The surface this nanobody covered on its target, a GIY-YIG domain-containing protein from Actinomycetes, was made up of one face of a helix, the beta strands beside it and a loop near the end of the chain. All structures here were computed, and every gain or loss in binding reflects how a structure predictor judged the interface, with nothing measured.

Target sequence: MRLARWVIRAVIPVGLIGTYILHRGSSPVYVGRSDTDLRRRLLEHSARARGEYFSYDVHYTSEQAFEVECSLFHALRPALTNVLHPDRPNHLTSPCPFCLDTLGDVLGNRLRTPNL

Starting nanobody: QVQLVESGGGLVQAGGSLRLSCAVSGRTSSRDSYGWFRQAPGKEREFVATIYERFGLELYADSVKGRFTISRDTAKNMVFLQMNSLKIEDTALYYCAVSSLPLAPRSRAIRAVDYWGQGTQVTVSS

The predicted pose of the binder on its target:
Amino acid sequence: MRLARWVIRAVIPVGLIGTYILHRGSSPVYVGRSDTDLRRRLLEHSARARGEYFSYDVHYTSEQAFEVECSLFHALRPALTNVLHPDRPNHLTSPCPFCLDTLGDVLGNRLRTPNL
Amino acid sequence: QVQLVESGGGLVQAGGSLRLSCAVSGRTSSRDSYGWFRQAPGKEREFVATIYERFGLELYADSVKGRFTISRDTAKNMVFLQMNSLKIEDTALYYCAVSSLPLAPRSRAIRAVDYWGQGTQVTVSS
Repeated sequence: MRLARWVIRAVIPVGLIGTYILHRGSSPVYVGRSDTDLRRRLLEHSARARGEYFSYDVHYTSEQAFEVECSLFHALRPALTNVLHPDRPNHLTSPCPFCLDTLGDVLGNRLRTPNL
Repeated sequence: QVQLVESGGGLVQAGGSLRLSCAVSGRTSSRDSYGWFRQAPGKEREFVATIYERFGLELYADSVKGRFTISRDTAKNMVFLQMNSLKIEDTALYYCAVSSLPLAPRSRAIRAVDYWGQGTQVTVSS
């Protein structure tokens, strides 16, 4: 869908927990979530022209949204403009389920690239 | 309950092609993701490909990019893996998978899988 104010207001009700991907052309460039209002978050991105298109899903809980965001972030990471790993929701104690699986890959990359 | 039945495995010469099918039955959601994994003898099960229709994504392991294509027939509730330019290294037991989470092209993708098929053998000869 186009990342435009009129599209977002037409398809996304207020107050939903959700995850989203921002695109330039057919390429994903940013992954995010909202624990409170997916519509407001996408309107902010639209106003700042942070992508051309978006895709999204809605979730019942912030925990589910965090797990989906983490999965998308790790799956798409080389192409993404995200600077920081997804933040946990305030009352969730469980870490990203995917960070520890890549320890061997991360250590291998750090040994080949001195600043990692 | 979800059940997955793979078919289409077999013996093929290097450079050849093969198409795997996965029949999905039972309760599924429009938010489910589907994938293919493989396990060579003496190795851990590894991610091959996923289709993620909710976000319009198809993701592949680096080793199969450009050679393999995942697709889905939603009307028949089937998942396919078209495998072209097959190499001896592609020899493995291939598993269909379904998850309520996006599958990632990394080792932790296995932990996200909710249901597995029984697998179909692909053997690539020289």

Residues are numbered sequentially along each chain, without an antibody numbering scheme. At the start, the binder's CDR1 reached the target's Asp57, CDR2 lay across the strands and the helix, and CDR3 followed the helix and extended to the target's Asp101. Each design was made from the best design so far and compared with it.

The first design carried F55Y. The binder's Phe55, in CDR2, had rested against the target's Thr19, Tyr20, Ile21, Ser55, Tyr56, Asp57 and Leu72. This design ranked lower, and the model could not place it with confidence. Tyrosine adds only a hydroxyl, so the site may have lacked the room or a hydrogen-bonding partner for it.

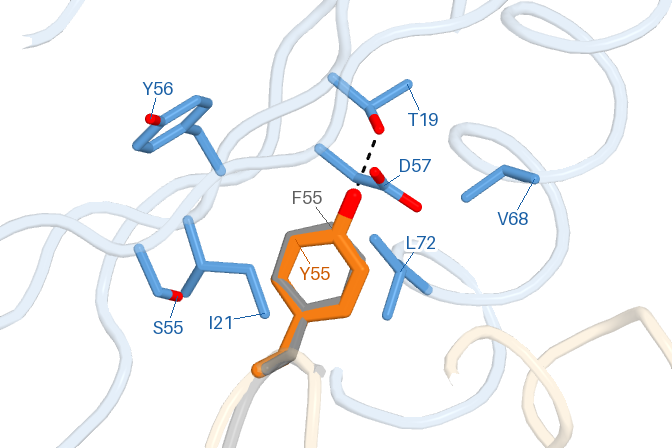
F55Y near the target's Ile21, Tyr56 and Leu72, with the old side chain in gray, the new one in orange and target residues in blue. The close-ups each come from a single predicted structure, whose polar contacts are dashed; only those that persist from model to model count as bonds in the text.

R31N/F55W altered the same phenylalanine along with the binder's Arg31, which had formed a salt bridge from CDR1 to the target's Asp57. The calculation disfavored the pair and gave no reliable binding geometry. The lost charge, the larger ring or both could have been responsible.

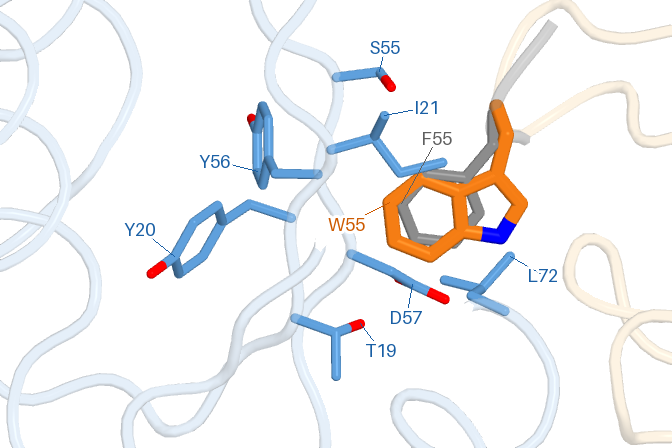
F55W with the target's Thr19, Ile21, Tyr56 and Leu72.

In F55L/P105A/R108S, the binder's Phe55 was replaced together with two CDR3 residues: Pro105, which touched the target's Ala75, and Arg108, which touched its Asp101. The design came out behind in the prediction, its placement uncertain. All three side chains had shrunk, perhaps leaving too little surface to hold the interface.

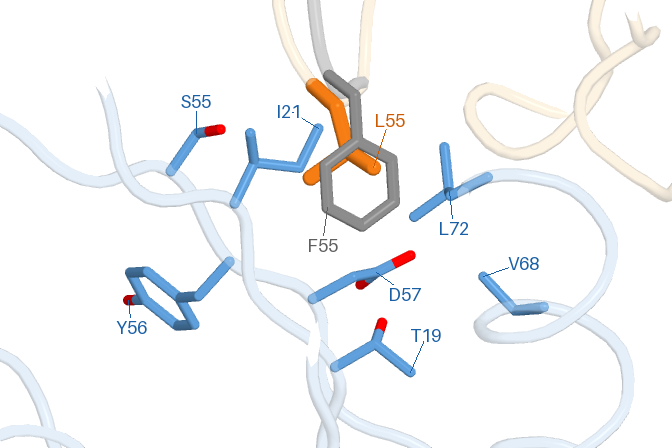
F55L beside the target's Ile21, Val68 and Leu72.

R54N replaced the binder's Arg54, another salt-bridge partner of the target's Asp57. The ranking stayed about level, and the starting design was retained. Asn54 still lay against Asp57 and formed a hydrogen bond to it, which suggested that a neutral polar group could stand in for the charge.

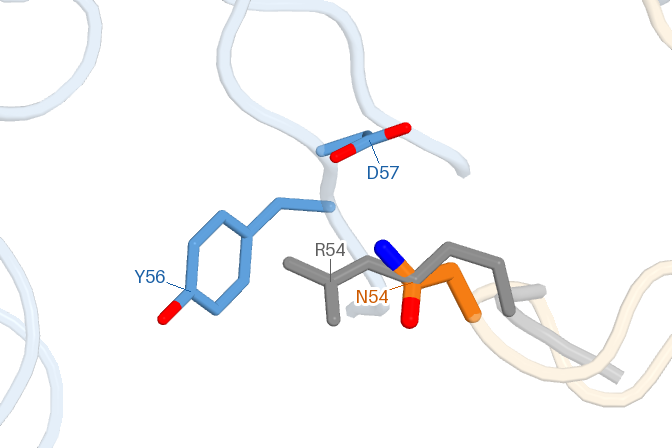
R54N next to the target's Tyr56 and Asp57.

P102W/P105Y/R111N changed three positions in CDR3. The binder's Pro102 had sat on the target's Val68, Ser71 and Leu72, with a backbone hydrogen bond to Ser71; Pro105 had touched the target's Ala75, and Arg111 had paired with its Asp101. This design ranked lower and had no dependable pose. Exchanging two prolines for bulky rings might have reshaped the loop, though the lost charge could also have mattered.

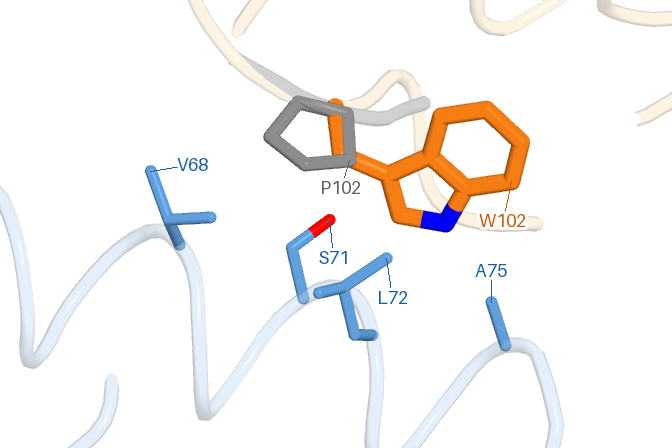
P102W, with the variant laid onto the earlier design's pose, by the target's Val68, Ser71, Leu72 and Ala75.

F55A/A109K cut the binder's Phe55, spanning strands and helix, down to a methyl group and put lysine at Ala109, a CDR3 residue with no steady target contact. It fell behind in the prediction, again without a trustworthy placement. Losing the ring's broad contact was a likely cause, but the lysine was not tested separately.

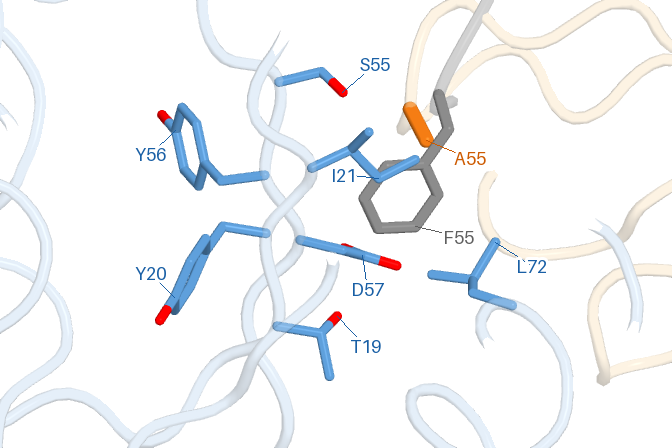
F55A among the target's Thr19, Ile21, Tyr56 and Leu72.

R31H/P102F replaced the binder's Arg31, paired with the target's Asp57, and Pro102, seated on the helix. The calculation favored it, and it became the best design so far. His31 hydrogen-bonded to Asp57, while Phe102 kept the backbone bond to the target's Ser71 and covered Ser71, Leu72 and Ala75. The binder also shifted: its Tyr52 gained a hydrogen bond to Asp57, its Ser107 reached the target's Phe98, and its Leu59 left the target's Leu76. The nonpolar ring plausibly suited the helix face, although neither change could be credited alone.

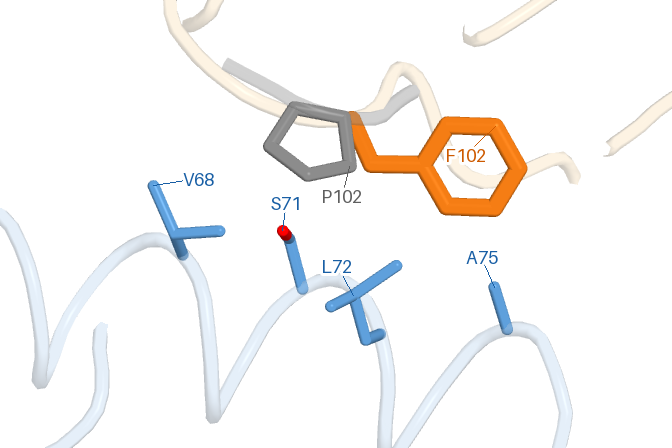
P102F against the target's Val68, Ser71, Leu72 and Ala75.

Y52I/F102L exchanged two binder rings for aliphatic side chains. Tyr52, in CDR2, had touched the target's Leu72 and bonded to its Asp57, and Phe102 had covered the adjoining helix surface. The design ranked far lower, and no convincing complex emerged. Both changes may have thinned the packing around Leu72.

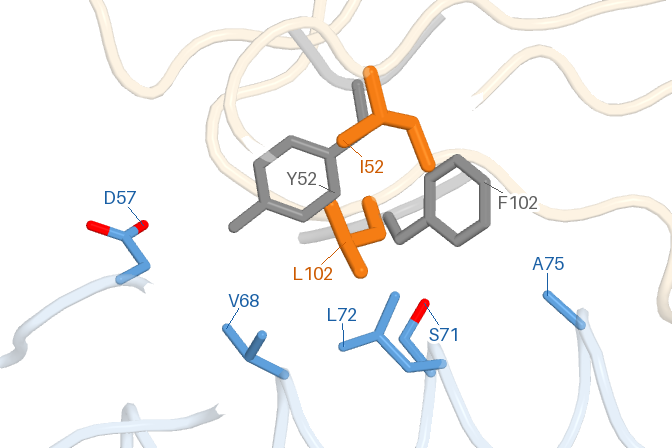
F102L and Y52I with the target's Asp57, Ser71, Leu72 and Ala75.

Y52W changed only the tyrosine that linked the target's Asp57 and Leu72. It came out ahead in the prediction and was carried forward. Trp52 gave up the hydrogen bond but lay against both Val68 and Leu72 of the target, and the binder's Phe55 traded contact with Tyr20 for Val68. Wider nonpolar coverage of the helix apparently outweighed the lost polar contact.

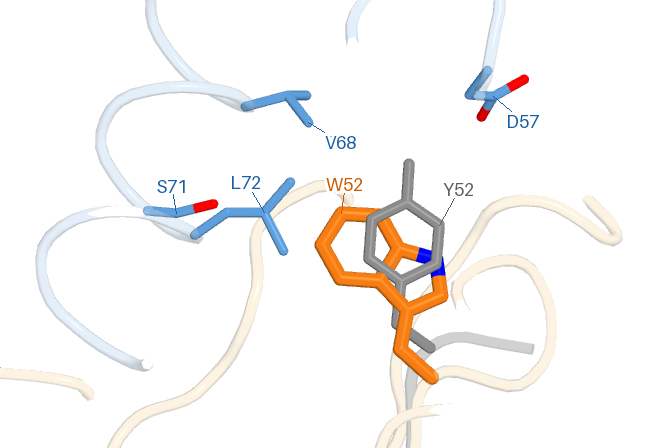
Y52W near the target's Asp57, Val68 and Leu72.

R54L removed an arginine that now had both a salt bridge to the target's Asp57 and a hydrogen bond to the backbone of its Tyr56. The design was disfavored. Leu54 still touched Asp57 but could make neither polar interaction, a likely reason it fell short where asparagine had held level. The binder's Trp52 also lost the target's Val68, and its Arg108 lost a backbone hydrogen bond to the target's Asp101.

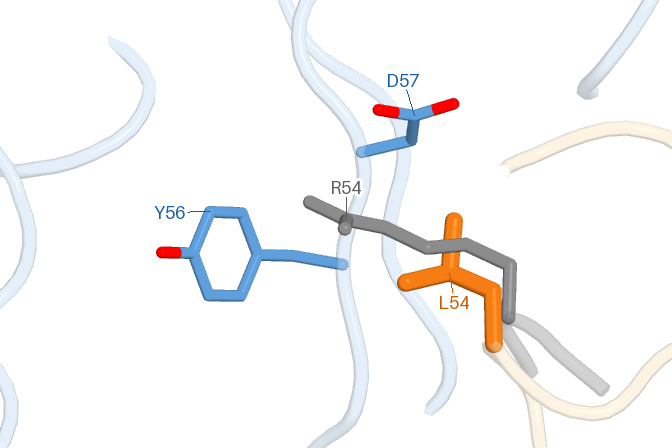
R54L beside the target's Tyr56 and Asp57.

R54L/F102L/A109Y combined that same replacement with changes to the binder's Phe102, on the helix, and Ala109, still without a steady partner. This design ranked higher and became the best design so far. Tyr109 hydrogen-bonded to the backbone of the target's Ser71 and Ala75 and nestled against those residues and Phe98. Leu102 preserved the phenylalanine's contacts, and the binder's Leu59 returned to the target's Leu76, though the losses seen with R54L recurred. Since R54L alone had been unfavorable, the gain probably came from CDR3, where the tyrosine supplied new contacts.

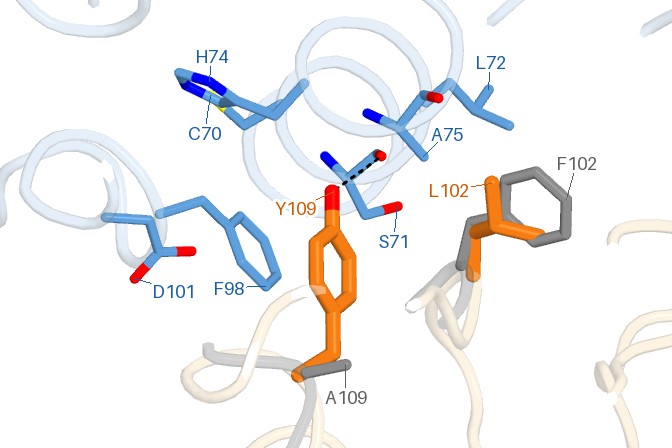
F102L and A109Y with the target's Ser71, Leu72, Ala75 and Phe98.

F55L/L59W altered two CDR2 residues: Phe55, then against the target's Ile21, Ser55, Tyr56, Val68 and Leu72, and Leu59, against its Leu76. It came out far behind in the prediction, with no well-defined pose. The tryptophan may have crowded the interface, but the result also fitted the earlier losses whenever Phe55 was replaced.

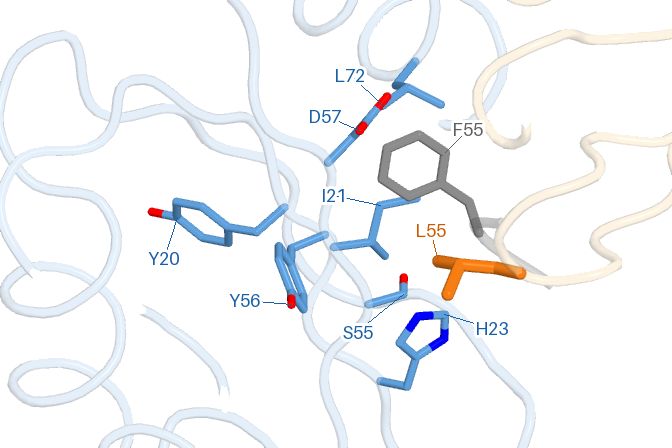
F55L, with the variant laid onto the earlier design's pose, near the target's Ile21, Tyr56 and Leu72.

L54V shortened the binder's leucine lying against the target's Asp57. The calculation rated the two about equally, and leucine stayed. Val54 kept that contact, while small gains around the binder's Trp52 and Phe55 accompanied losses in CDR3, including Arg108's salt bridge to the target's Asp101. With no polar group in either side chain, the size difference seemed to matter little.

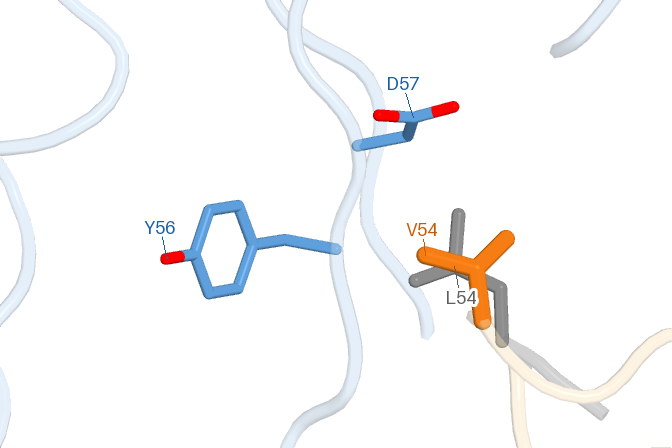
L54V next to the target's Tyr56 and Asp57.

H31R/L54G/L102P changed the binder's His31 and Leu54, both against the target's Asp57, and Leu102, on the helix. It was strongly disfavored. In a shifted pose, Arg31 touched Asp57 without a hydrogen bond or salt bridge, Gly54 only grazed the target's Tyr56, and Pro102 contacted its Val68, Ser71 and Leu72 but not Ala75. The binder's Leu57 and Leu59 both left the target's Leu76, and Leu57 also left Ile21, so weaker CDR2 packing may have contributed.

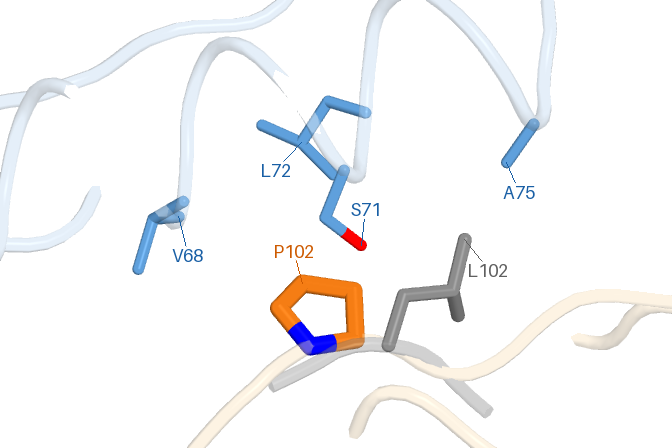
L102P by the target's Val68, Ser71, Leu72 and Ala75.

Y109S removed the binder's ring that touched the target's Ser71, Ala75 and Phe98. The design ranked far lower. Ser109 made no lasting contact, and the binder's Arg108 lost touch with Phe98. This single change isolated the tyrosine's importance: serine also has a hydroxyl, but presumably lacked the reach to bond to the helix backbone and the surface to cover Phe98.

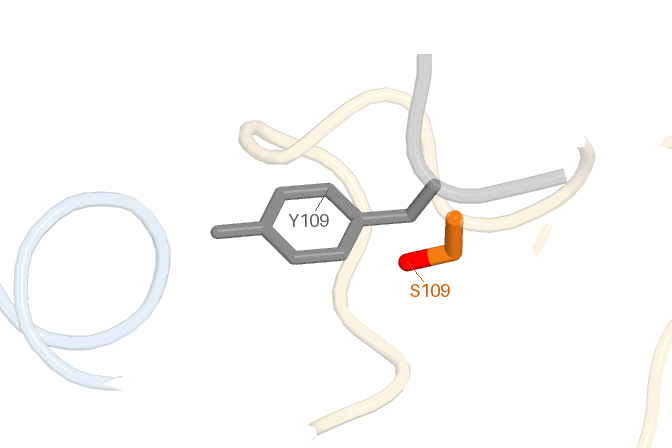
Y109S, with the old binder laid onto the new pose and no target residue close enough to be drawn.

L54G/L102P again replaced the binder's leucines against the target's Asp57 and helix, this time leaving His31 in place. It came out behind in the prediction. Gly54 hardly reached the target, Pro102 again missed Ala75, and the binder's Leu57 and Leu59 lost the same contacts, which plausibly explained the decline. The drop was smaller than with H31R included, suggesting that histidine suited position 31 better in this setting.

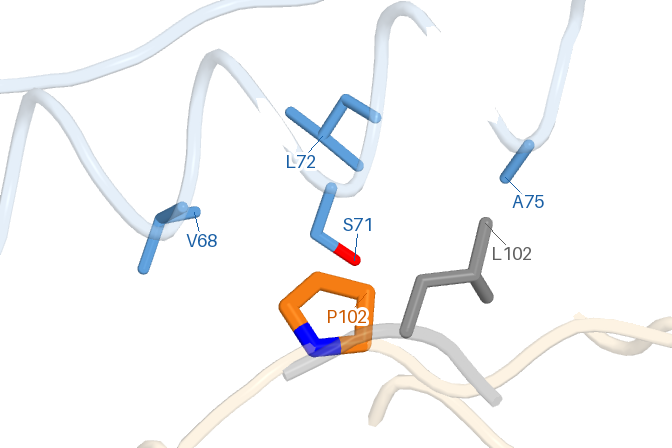
L102P against the target's Val68, Ser71, Leu72 and Ala75.

H31S/L57F replaced the binder's His31, hydrogen-bonded to the target's Asp57, and its Leu57, which touched the target's Ile21 and Leu76. The calculation heavily disfavored it and left its position unresolved. Serine may have been too short, or phenylalanine too bulky; the design could not distinguish these possibilities.

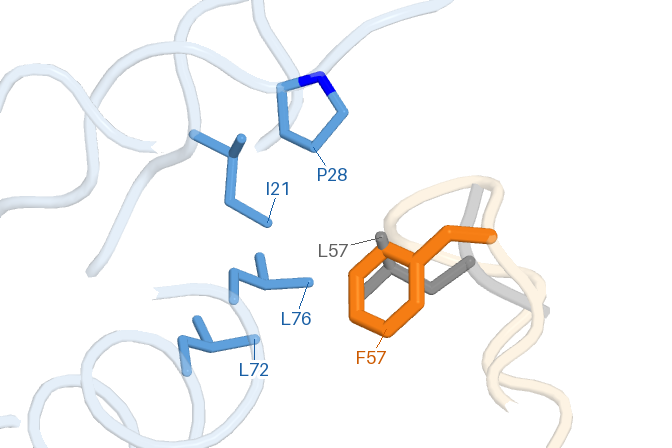
L57F near the target's Ile21, Pro28, Leu72 and Leu76.

The best design overall was therefore the one produced by R54L/F102L/A109Y. It differed from the start by R31H/Y52W/R54L/P102L/A109Y, ranked far higher than the start and had a confidently predicted interface.

Final nanobody: QVQLVESGGGLVQAGGSLRLSCAVSGRTSSHDSYGWFRQAPGKEREFVATIWELFGLELYADSVKGRFTISRDTAKNMVFLQMNSLKIEDTALYYCAVSSLLLAPRSRYIRAVDYWGQGTQVTVSS

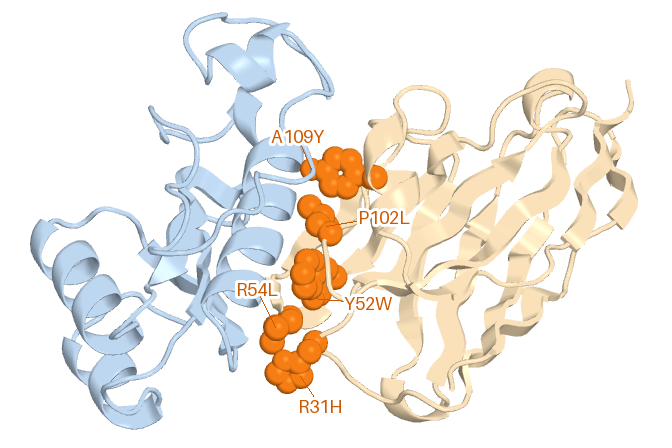
The whole final complex, with the target in pale blue, the binder in pale orange and side chains that differ from the start as orange spheres.

The predictions favored a binder that covered the target's helix, from Val68 to Leu76, with mostly nonpolar side chains: tryptophan at binder position 52, leucine or phenylalanine at 102, and the original leucines at 57 and 59. They favored phenylalanine at 55, spanning strands and helix, and tyrosine at 109, joining the helix backbone to the target's Phe98. Near the target's Asp57, hydrogen bonding appeared able to replace salt bridges. Histidine served at binder position 31, and at 54 arginine or asparagine looked preferable in single changes, although the best design tolerated leucine or valine. The binder's Arg108 supplied a salt bridge to the target's Asp101.

The predictions argued most clearly against shrinking the binder's Tyr109 or replacing its Phe55, where even tyrosine ranked lower. Isoleucine at 52, glycine at 54, a return to proline at 102 and aromatic rings at 57 or 59 also warranted caution, though each was disfavored only in combination with other changes.